Engineer: A lone tryptophan stands out among the valines and histidines of this site, on a histidine phosphatase family protein from Actinomycetes.

The target sequence is: MRGCGRSVSGRLRGDRTRGCPGRQIPAPDDDRLDHRGPVPGAETRREVATRVQACVRELMADRDHDHVVVTHGYAQTFVVTTWLQVPTEAVGFASFATRPGAITHLRHDDYWRNRAVVALADTSHLEGGLQDPH

The starting minibinder, of 88 residues, is: DDDDDDELSEEERRIKRRAVRLAIQLDRNGGILVLSSRRNTLIRIRRAFRRLFRDRPGVEVRELPDGMVIFSIPKDFDDDDDDDDDDQ

Co-folded model of the target and the binder:
């Protein structure tokens, strides 16, 4: 509505491209899993969670390897929820906060038969410069 | 030849070093180590891991469409003394 007092071609140009996908908008509370953002082809939370879950379940079944997963922070939440066997229906508001360069360590505990989160979003390796004595 | 370490920032080197250390020291029981970061840092670290494991027997590498990369390291990595360990 603003700027509509200016009959300039800028509004036509904006209509043609809409090229302002720079900002994510939160999904509504009643549509957390299936809301699709404004960017064409954007995945829903359910779609991301489902494909990450399929992958992580294969890793968990493969006890003959240790697995290093290199990914971005949004997908990391679903690695952890899958490790803990959180159902897909329950991840609509799930978030495990992380920081750039953070490391999460997930370990089987065969004595207690737990899926342990040994460290979540650990950044102690990034703070080594603060160990300088003063 | 050119090592990806030469192209990494100090922060990125710390991330790689910690992740490599933990990956080698996993409990060898199917543990999972997740490294998360911004896209550009992930690309450089992913490339460094590919070079580290490129010719190691038993390491499997899987890349998913969204850019997630998984290095699966066998639990007996470099521990089998029945063979002479002259892998080259």
């Amino acid at each position: 509505m603003r700027g509509c007092g200016r009959s300039v071609s800028g509004r036509l140009r904006g209509d043609r491209t809409r090229g302002c996908p720079g900002r994510q908008i939160p999904a509504p509370d009643d549509d957390r899993l299936d809301h699709r953002g404004p960017v064409p082809g954007a995945e829903t939370r359910r779609e991301v969670a489902t494909r990450v879950q399929a992958c992580v379940r294969e890793l968990m079944a493969d006890r003959d390897h240790d697995h290093v997963v290199v990914t971005h922070g949004y997908a990391q939440t679903f690695v952890v929820t899958t490790w803990l066997q959180v159902p897909t229906e329950a991840v609509g508001f799930a978030s495990f906060a992380t920081r750039p360069g953070a490391i999460t360590h997930l370990r089987h505990d065969d004595y207690w038969r737990n899926r342990a989160v040994v460290a979540l979003a650990d950044t102690s390796h990034l703070e080594g410069g603060l160990q300088d004595p003063h | 030849d050119d090592d990806d370490d030469d192209e990494l920032s100090e922060e990125e080197r710390r991330i790689k070093r910690r992740a490599v250390r933990l990956a080698i020291q996993l409990d060898r029981n199917g543990g999972i180590l997740v490294l998360s970061s911004r896209r550009n840092t992930l690309i450089r670290i992913r490339r460094a891991f590919r070079r580290l494991f490129r010719d190691r027997p038993g390491v499997e590498v899987r890349e998913l469409p969204d850019g997630m990369v998984i290095f699966s390291i066998p639990k007996d990595f470099d521990d089998d003394d029945d063979d002479d360990d002259d892998d080259q």

Analyst: Every structure and binding outcome here is computed, not measured. Each candidate carries swaps in the binder and is compared with the parent sequence, the best design so far.

Engineer: What happens with isoleucine in place of Asp27, alanine in place of Leu42 and serine in place of Met68?

Analyst: Predicted affinity hardly moves, so the parent sequence stays. Position 27 loses target Arg107 but escapes the like charge of target Asp66. Ala42 no longer reaches target Thr71 and His72, while Ser68 trades nonpolar contacts for a hydrogen bond to target Thr71. Gains and losses may cancel.

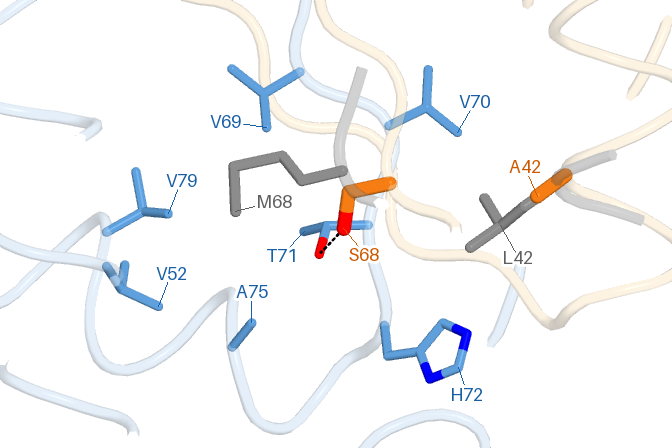
Serine in place of Met68 and alanine in place of Leu42, old side chains gray and new orange, with target Val52, Thr71 and His72 in blue. Only one of the repeated predictions is pictured each time, with dashes for its possible hydrogen bonds; the text goes by what most predictions agree on, which may be fewer bonds.

Engineer: And alanine in place of Ser37, serine in place of Met68 and leucine in place of Phe71?

Analyst: This comes out ahead in the prediction and becomes the parent sequence. Ala37, in a loop, keeps its backbone bond to target Thr71, which Ser68 also hydrogen-bonds. Leu71 gives up contact with target Val70, and binder Ile45 now meets that valine. Smaller side chains may let the second helix settle closer, though no swap is isolated.

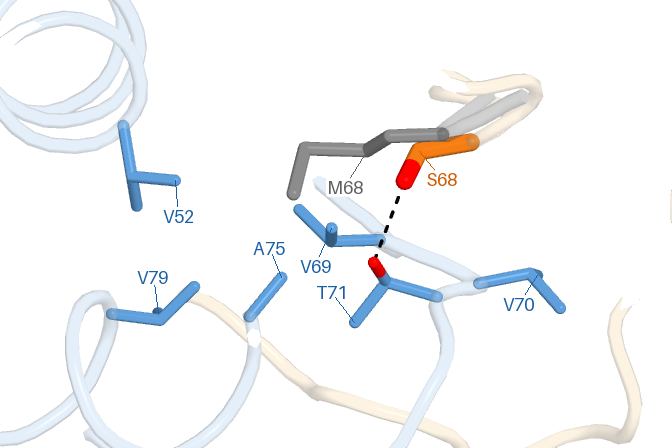
Serine in place of Met68, near target Val52, Val69 and Thr71.

Engineer: What about methionine in place of Leu42 and leucine in place of Asp81?

Analyst: The modelled interaction gets stronger, and both swaps carry forward. In the second helix, position 42 shifts from target Val70 and Thr71 to Thr71 and His72, perhaps helped by methionine's flexible reach. Position 81 has no lasting target contact either way, but its contribution cannot be excluded.

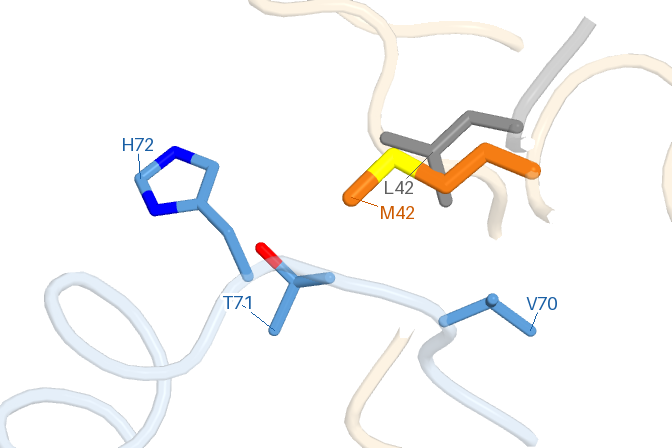
Methionine in place of Leu42, beside target Val70, Thr71 and His72.

Engineer: Tyrosine in place of Arg62, histidine in place of Ile73 and glutamine in place of Lys75?

Analyst: That candidate is a poorer predicted binder. Tyr62 loses the second strand's salt bridge to target Glu58, and Gln75 loses backbone pairing with target Asp64. Those losses probably outweigh the contact His73 adds with target Asp66.

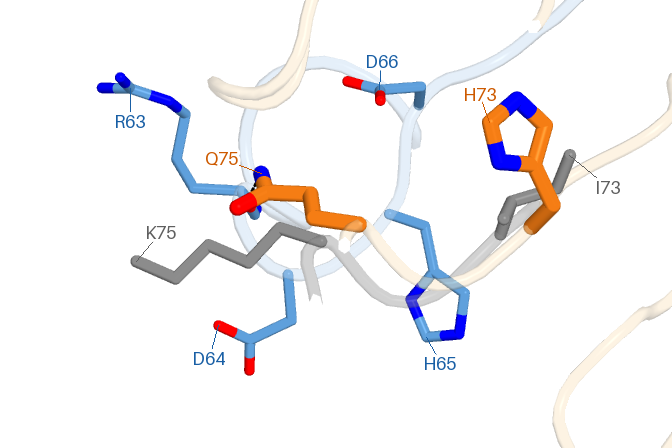
Glutamine in place of Lys75 and histidine in place of Ile73, along target Arg63 to Asp66.

Engineer: How do histidine in place of Ile32 and leucine in place of Ala37 fare?

Analyst: Predicted affinity decreases. Ile32, on the first strand, nestles among target Leu59, His67, Trp83 and Leu106. Histidine hydrogen-bonds to the target backbone but stops packing against both leucines, suggesting a poor match for this greasy pocket. Leu37 adds contact with target Val70.

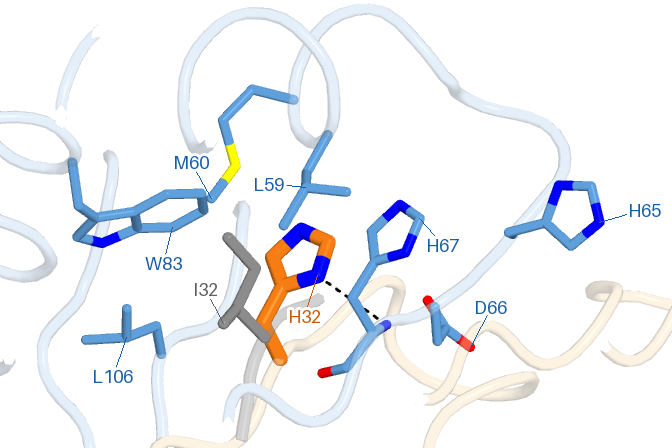
Histidine in place of Ile32, among target Leu59, His67, Trp83 and Leu106.

Engineer: And glutamine in place of Ile32, with serine in place of Met42?

Analyst: The pair is predicted to weaken binding. Glutamine makes the same trade as histidine, and the short Ser42 drops away from target Thr71 and His72. Either loss of nonpolar packing could be responsible.

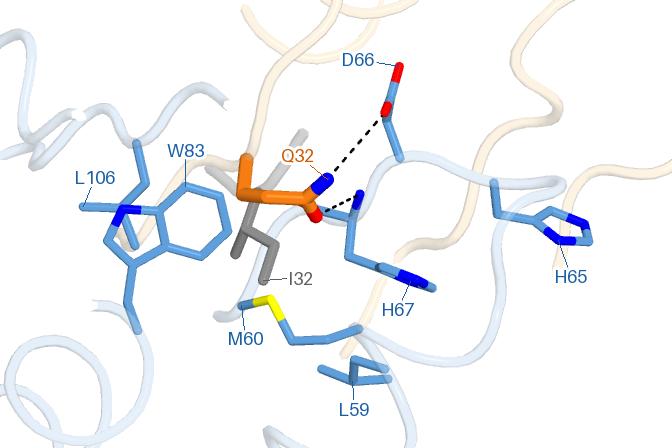
Glutamine in place of Ile32, among target Leu59, His67, Trp83 and Leu106.

Engineer: What of phenylalanine in place of Val69, tryptophan in place of Ile70 and tryptophan in place of Ile73?

Analyst: It comes out far behind in the prediction. All three rings add contacts along the third strand, but binder Ile32 loses target Leu59 and binder Ile45 loses target Val70. The bulk may disturb how the neighboring segments sit.

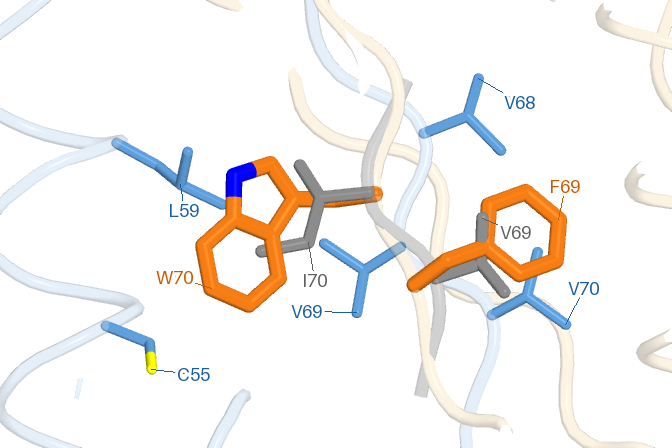
Tryptophan in place of Ile70 and phenylalanine in place of Val69, near target Cys55, Leu59 and Val70.

Engineer: Leucine in place of Glu11 and tryptophan in place of Ile32?

Analyst: The modelled interaction gets weaker. Trp32 additionally reaches target Val56 and Met60, and Leu11 adds target Leu130. However, binder Arg28 and Asn29 lose backbone hydrogen bonds to the target, so filling the pocket may displace their loop.

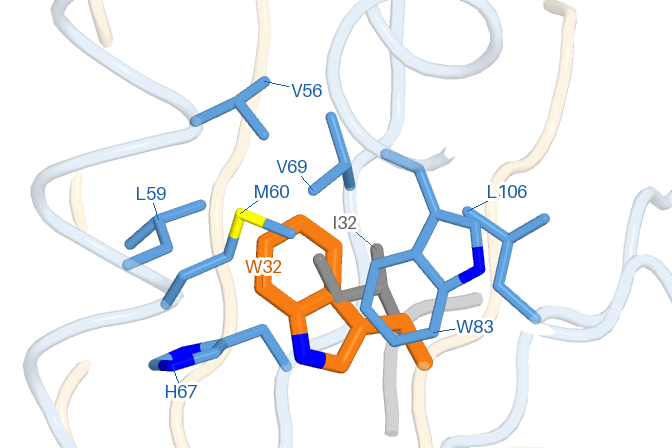
Tryptophan in place of Ile32, among target Val56, Leu59, Met60 and Trp83.

Engineer: How about lysine in place of Arg14, leucine in place of Val34 and glutamine in place of Leu35?

Analyst: This is a poorer predicted binder. The first strand keeps its backbone pairing and Leu34 gains contacts, but Gln35 loses target Val70. A polar amide may suit that surface badly, or Leu34 may crowd its space. Position 14 only grazes the target either way.

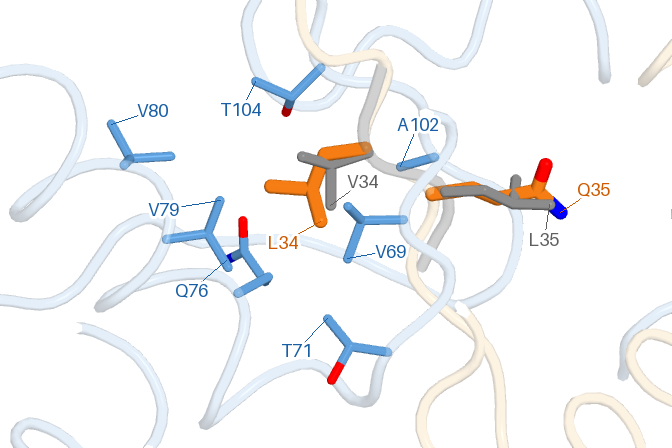
Leucine in place of Val34 and glutamine in place of Leu35, near target Val69, Gln76 and Val79.

Engineer: Phenylalanine in place of Asp27 and serine in place of Gly31?

Analyst: Together they are predicted to weaken binding. Phe27 exchanges a salt bridge with target Arg107 for contact with target Asp66, His67 and Val68. Binder positions 28, 29 and 31 all lose backbone bonds to target Asp66, which may be the cost.

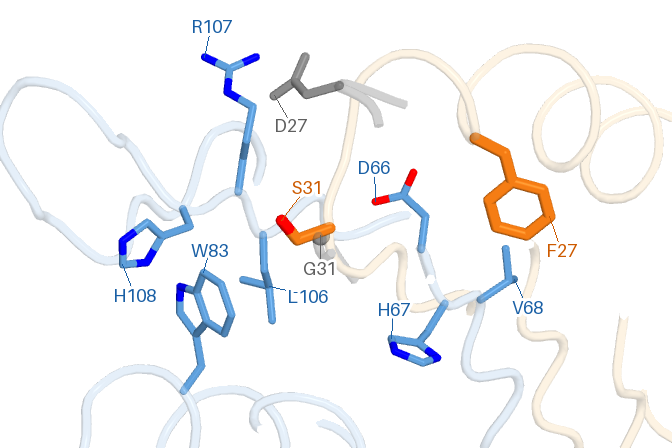
Serine in place of Gly31 and phenylalanine in place of Asp27, near target Asp66, His67 and Arg107.

Engineer: And arginine in place of Leu26, with tyrosine in place of Lys75?

Analyst: Predicted affinity is about level, and neither swap is kept. Position 26 still touches target Asp66, and position 75 still pairs with target Asp64 through the backbone, which tyrosine supplies as well as lysine.

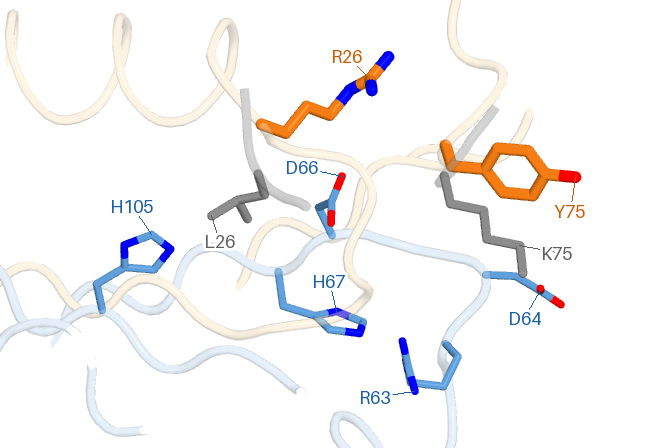
Tyrosine in place of Lys75 and arginine in place of Leu26, near target Asp64 and Asp66.

Engineer: What about arginine in place of Leu22, isoleucine in place of Asp27 and arginine in place of Gly31?

Analyst: Predicted affinity increases, making this the parent sequence. Where glycine offers only backbone, Arg31 lies against target Met60, Trp83 and His108, forms a salt bridge with target Asp66, and hydrogen-bonds to the backbone of target Leu59, Met60, Asp62 and His65. Its long stem and charged tip plausibly suit this mixed pocket. Credit stays shared, since Arg22 adds target His125 and Ile27 leaves target Arg107 for Asp66 through Val68.

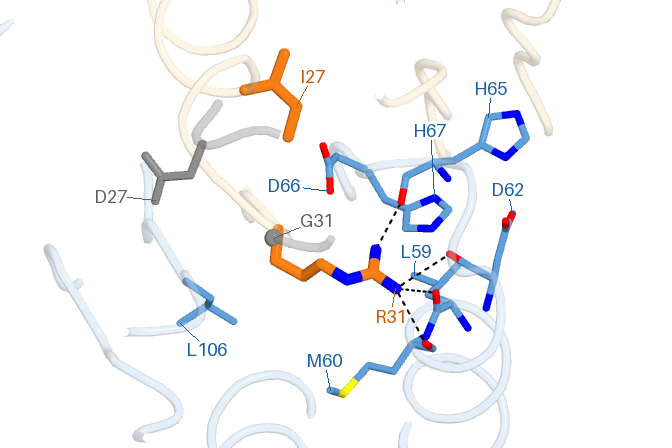
Arginine in place of Gly31 and isoleucine in place of Asp27, near target Met60, Asp62 and Asp66.

Engineer: Isoleucine in place of Arg18, tyrosine in place of Leu33 and phenylalanine in place of Leu71?

Analyst: The modelled interaction gets much weaker. Tyr33 gains a hydrogen bond to target His105, but neither it nor Phe71 packs against target Val68 as the leucines do. Binder Arg31 also loses its salt bridge. Ile18 keeps the old contacts, so the rings seem the likelier cause.

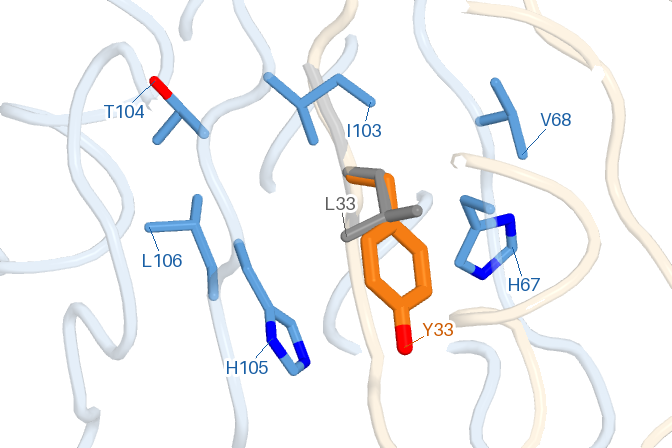
Tyrosine in place of Leu33, near target Val68 and His105.

Engineer: How do phenylalanine in place of Leu33, isoleucine in place of Met42 and phenylalanine in place of Val69 fare?

Analyst: They come out behind in the prediction. Both rings retain the earlier contacts, but Ile42 trades target His72 for Val70, and binder Arg31 again loses its salt bridge. Added bulk may shift the first strand.

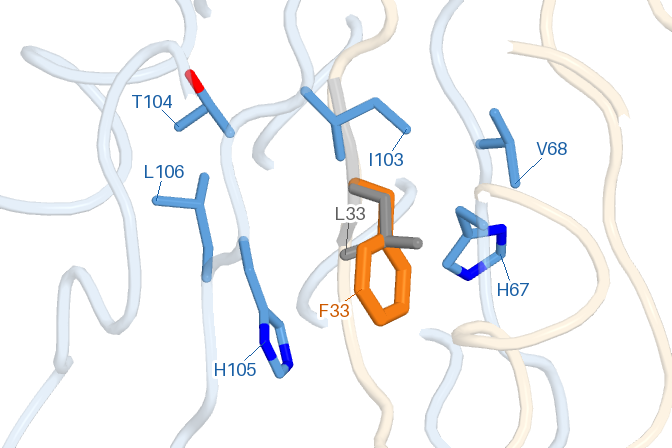
Phenylalanine in place of Leu33, near target Val68 and His105.

Engineer: Glutamine in place of Arg18 and phenylalanine in place of Ala19?

Analyst: Predicted affinity decreases. Gln18 lets go of target His125 and Leu126, while position 19 moves from target Gly101 to Ile103. Binder Ile15 changes partners too, suggesting that the first helix is displaced.

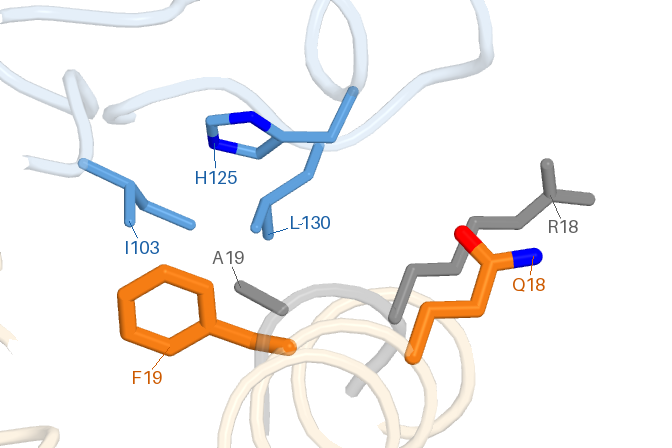
Glutamine in place of Arg18 and phenylalanine in place of Ala19, with the old binder overlaid on the new pose, near target Ile103, His125 and Leu130.

Engineer: And methionine in place of Leu33, proline in place of Leu64 and phenylalanine in place of Leu71?

Analyst: These are predicted to weaken binding. Met33 turns from target Val68 and His105 toward Ile103, and Phe71 also stops packing against that valine. Position 64 has little target contact, though proline could distort the second strand.

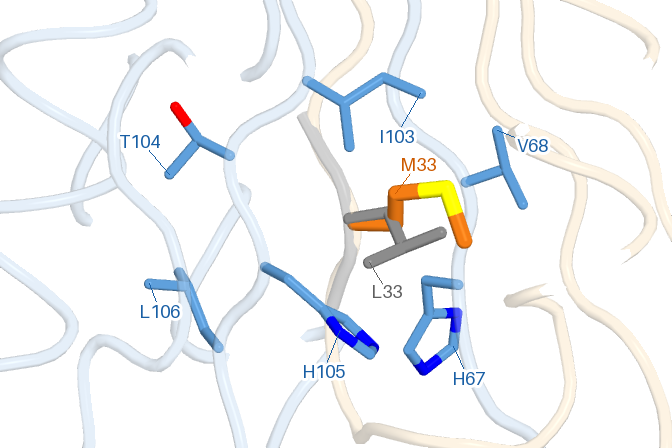
Methionine in place of Leu33, near target Val68, Ile103 and His105.

Engineer: Alanine in place of Gly30 and methionine in place of Ser68?

Analyst: The prediction is essentially a tie, so the parent sequence stays. Position 30 only brushes the target either way. Met68 loses the hydrogen bond to target Thr71 but still touches it, suggesting that bond is dispensable.

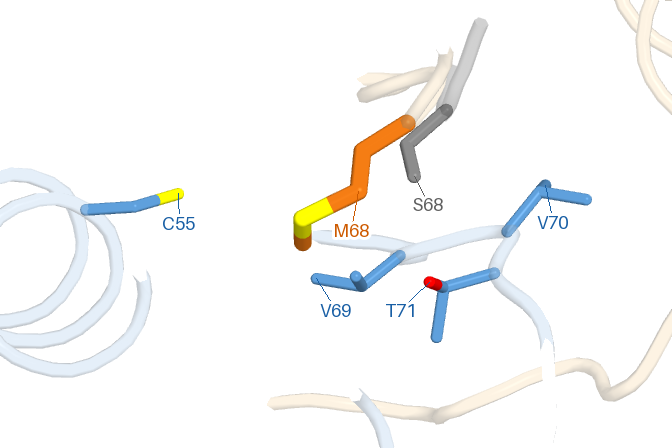
Methionine in place of Ser68, near target Cys55, Val69 and Thr71.

Engineer: Which design is best overall?

Analyst: The one carrying Arg22, Ile27, Arg31, Ala37, Met42, Ser68, Leu71 and Leu81. It is a far better predicted binder than the start, with a confidently modelled interface.

Its sequence is: DDDDDDELSEEERRIKRRAVRRAIQLIRNGRILVLSARRNTMIRIRRAFRRLFRDRPGVEVRELPDGSVILSIPKDFDDDLDDDDDDQ

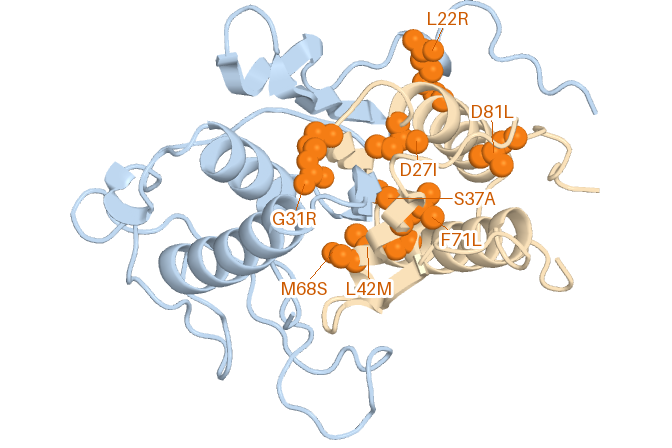
The whole final complex, with the target pale blue, the binder pale orange and side chains that differ from the start as orange spheres.

Engineer: So what does this target want from a binder?

Analyst: The predictions favor backbone pairing by binder positions 31 to 37 and 69 to 75, with side chains that leave it undisturbed. Since swaps come in groups, individual preferences are inferences. On the binder, they point to arginine at 31, moderately sized aliphatic residues at 32 to 35 and 69 to 71, and methionine at 42. They also favor keeping Arg18 and Arg22 against target His125, and Arg62 paired with target Glu58. Binder positions 26, 30 and 68 look tolerant.

The predictions disfavor polar residues at 32 and 35, replacing Leu33, and large rings along the pairing strands, where extra local contacts tend to come with losses elsewhere.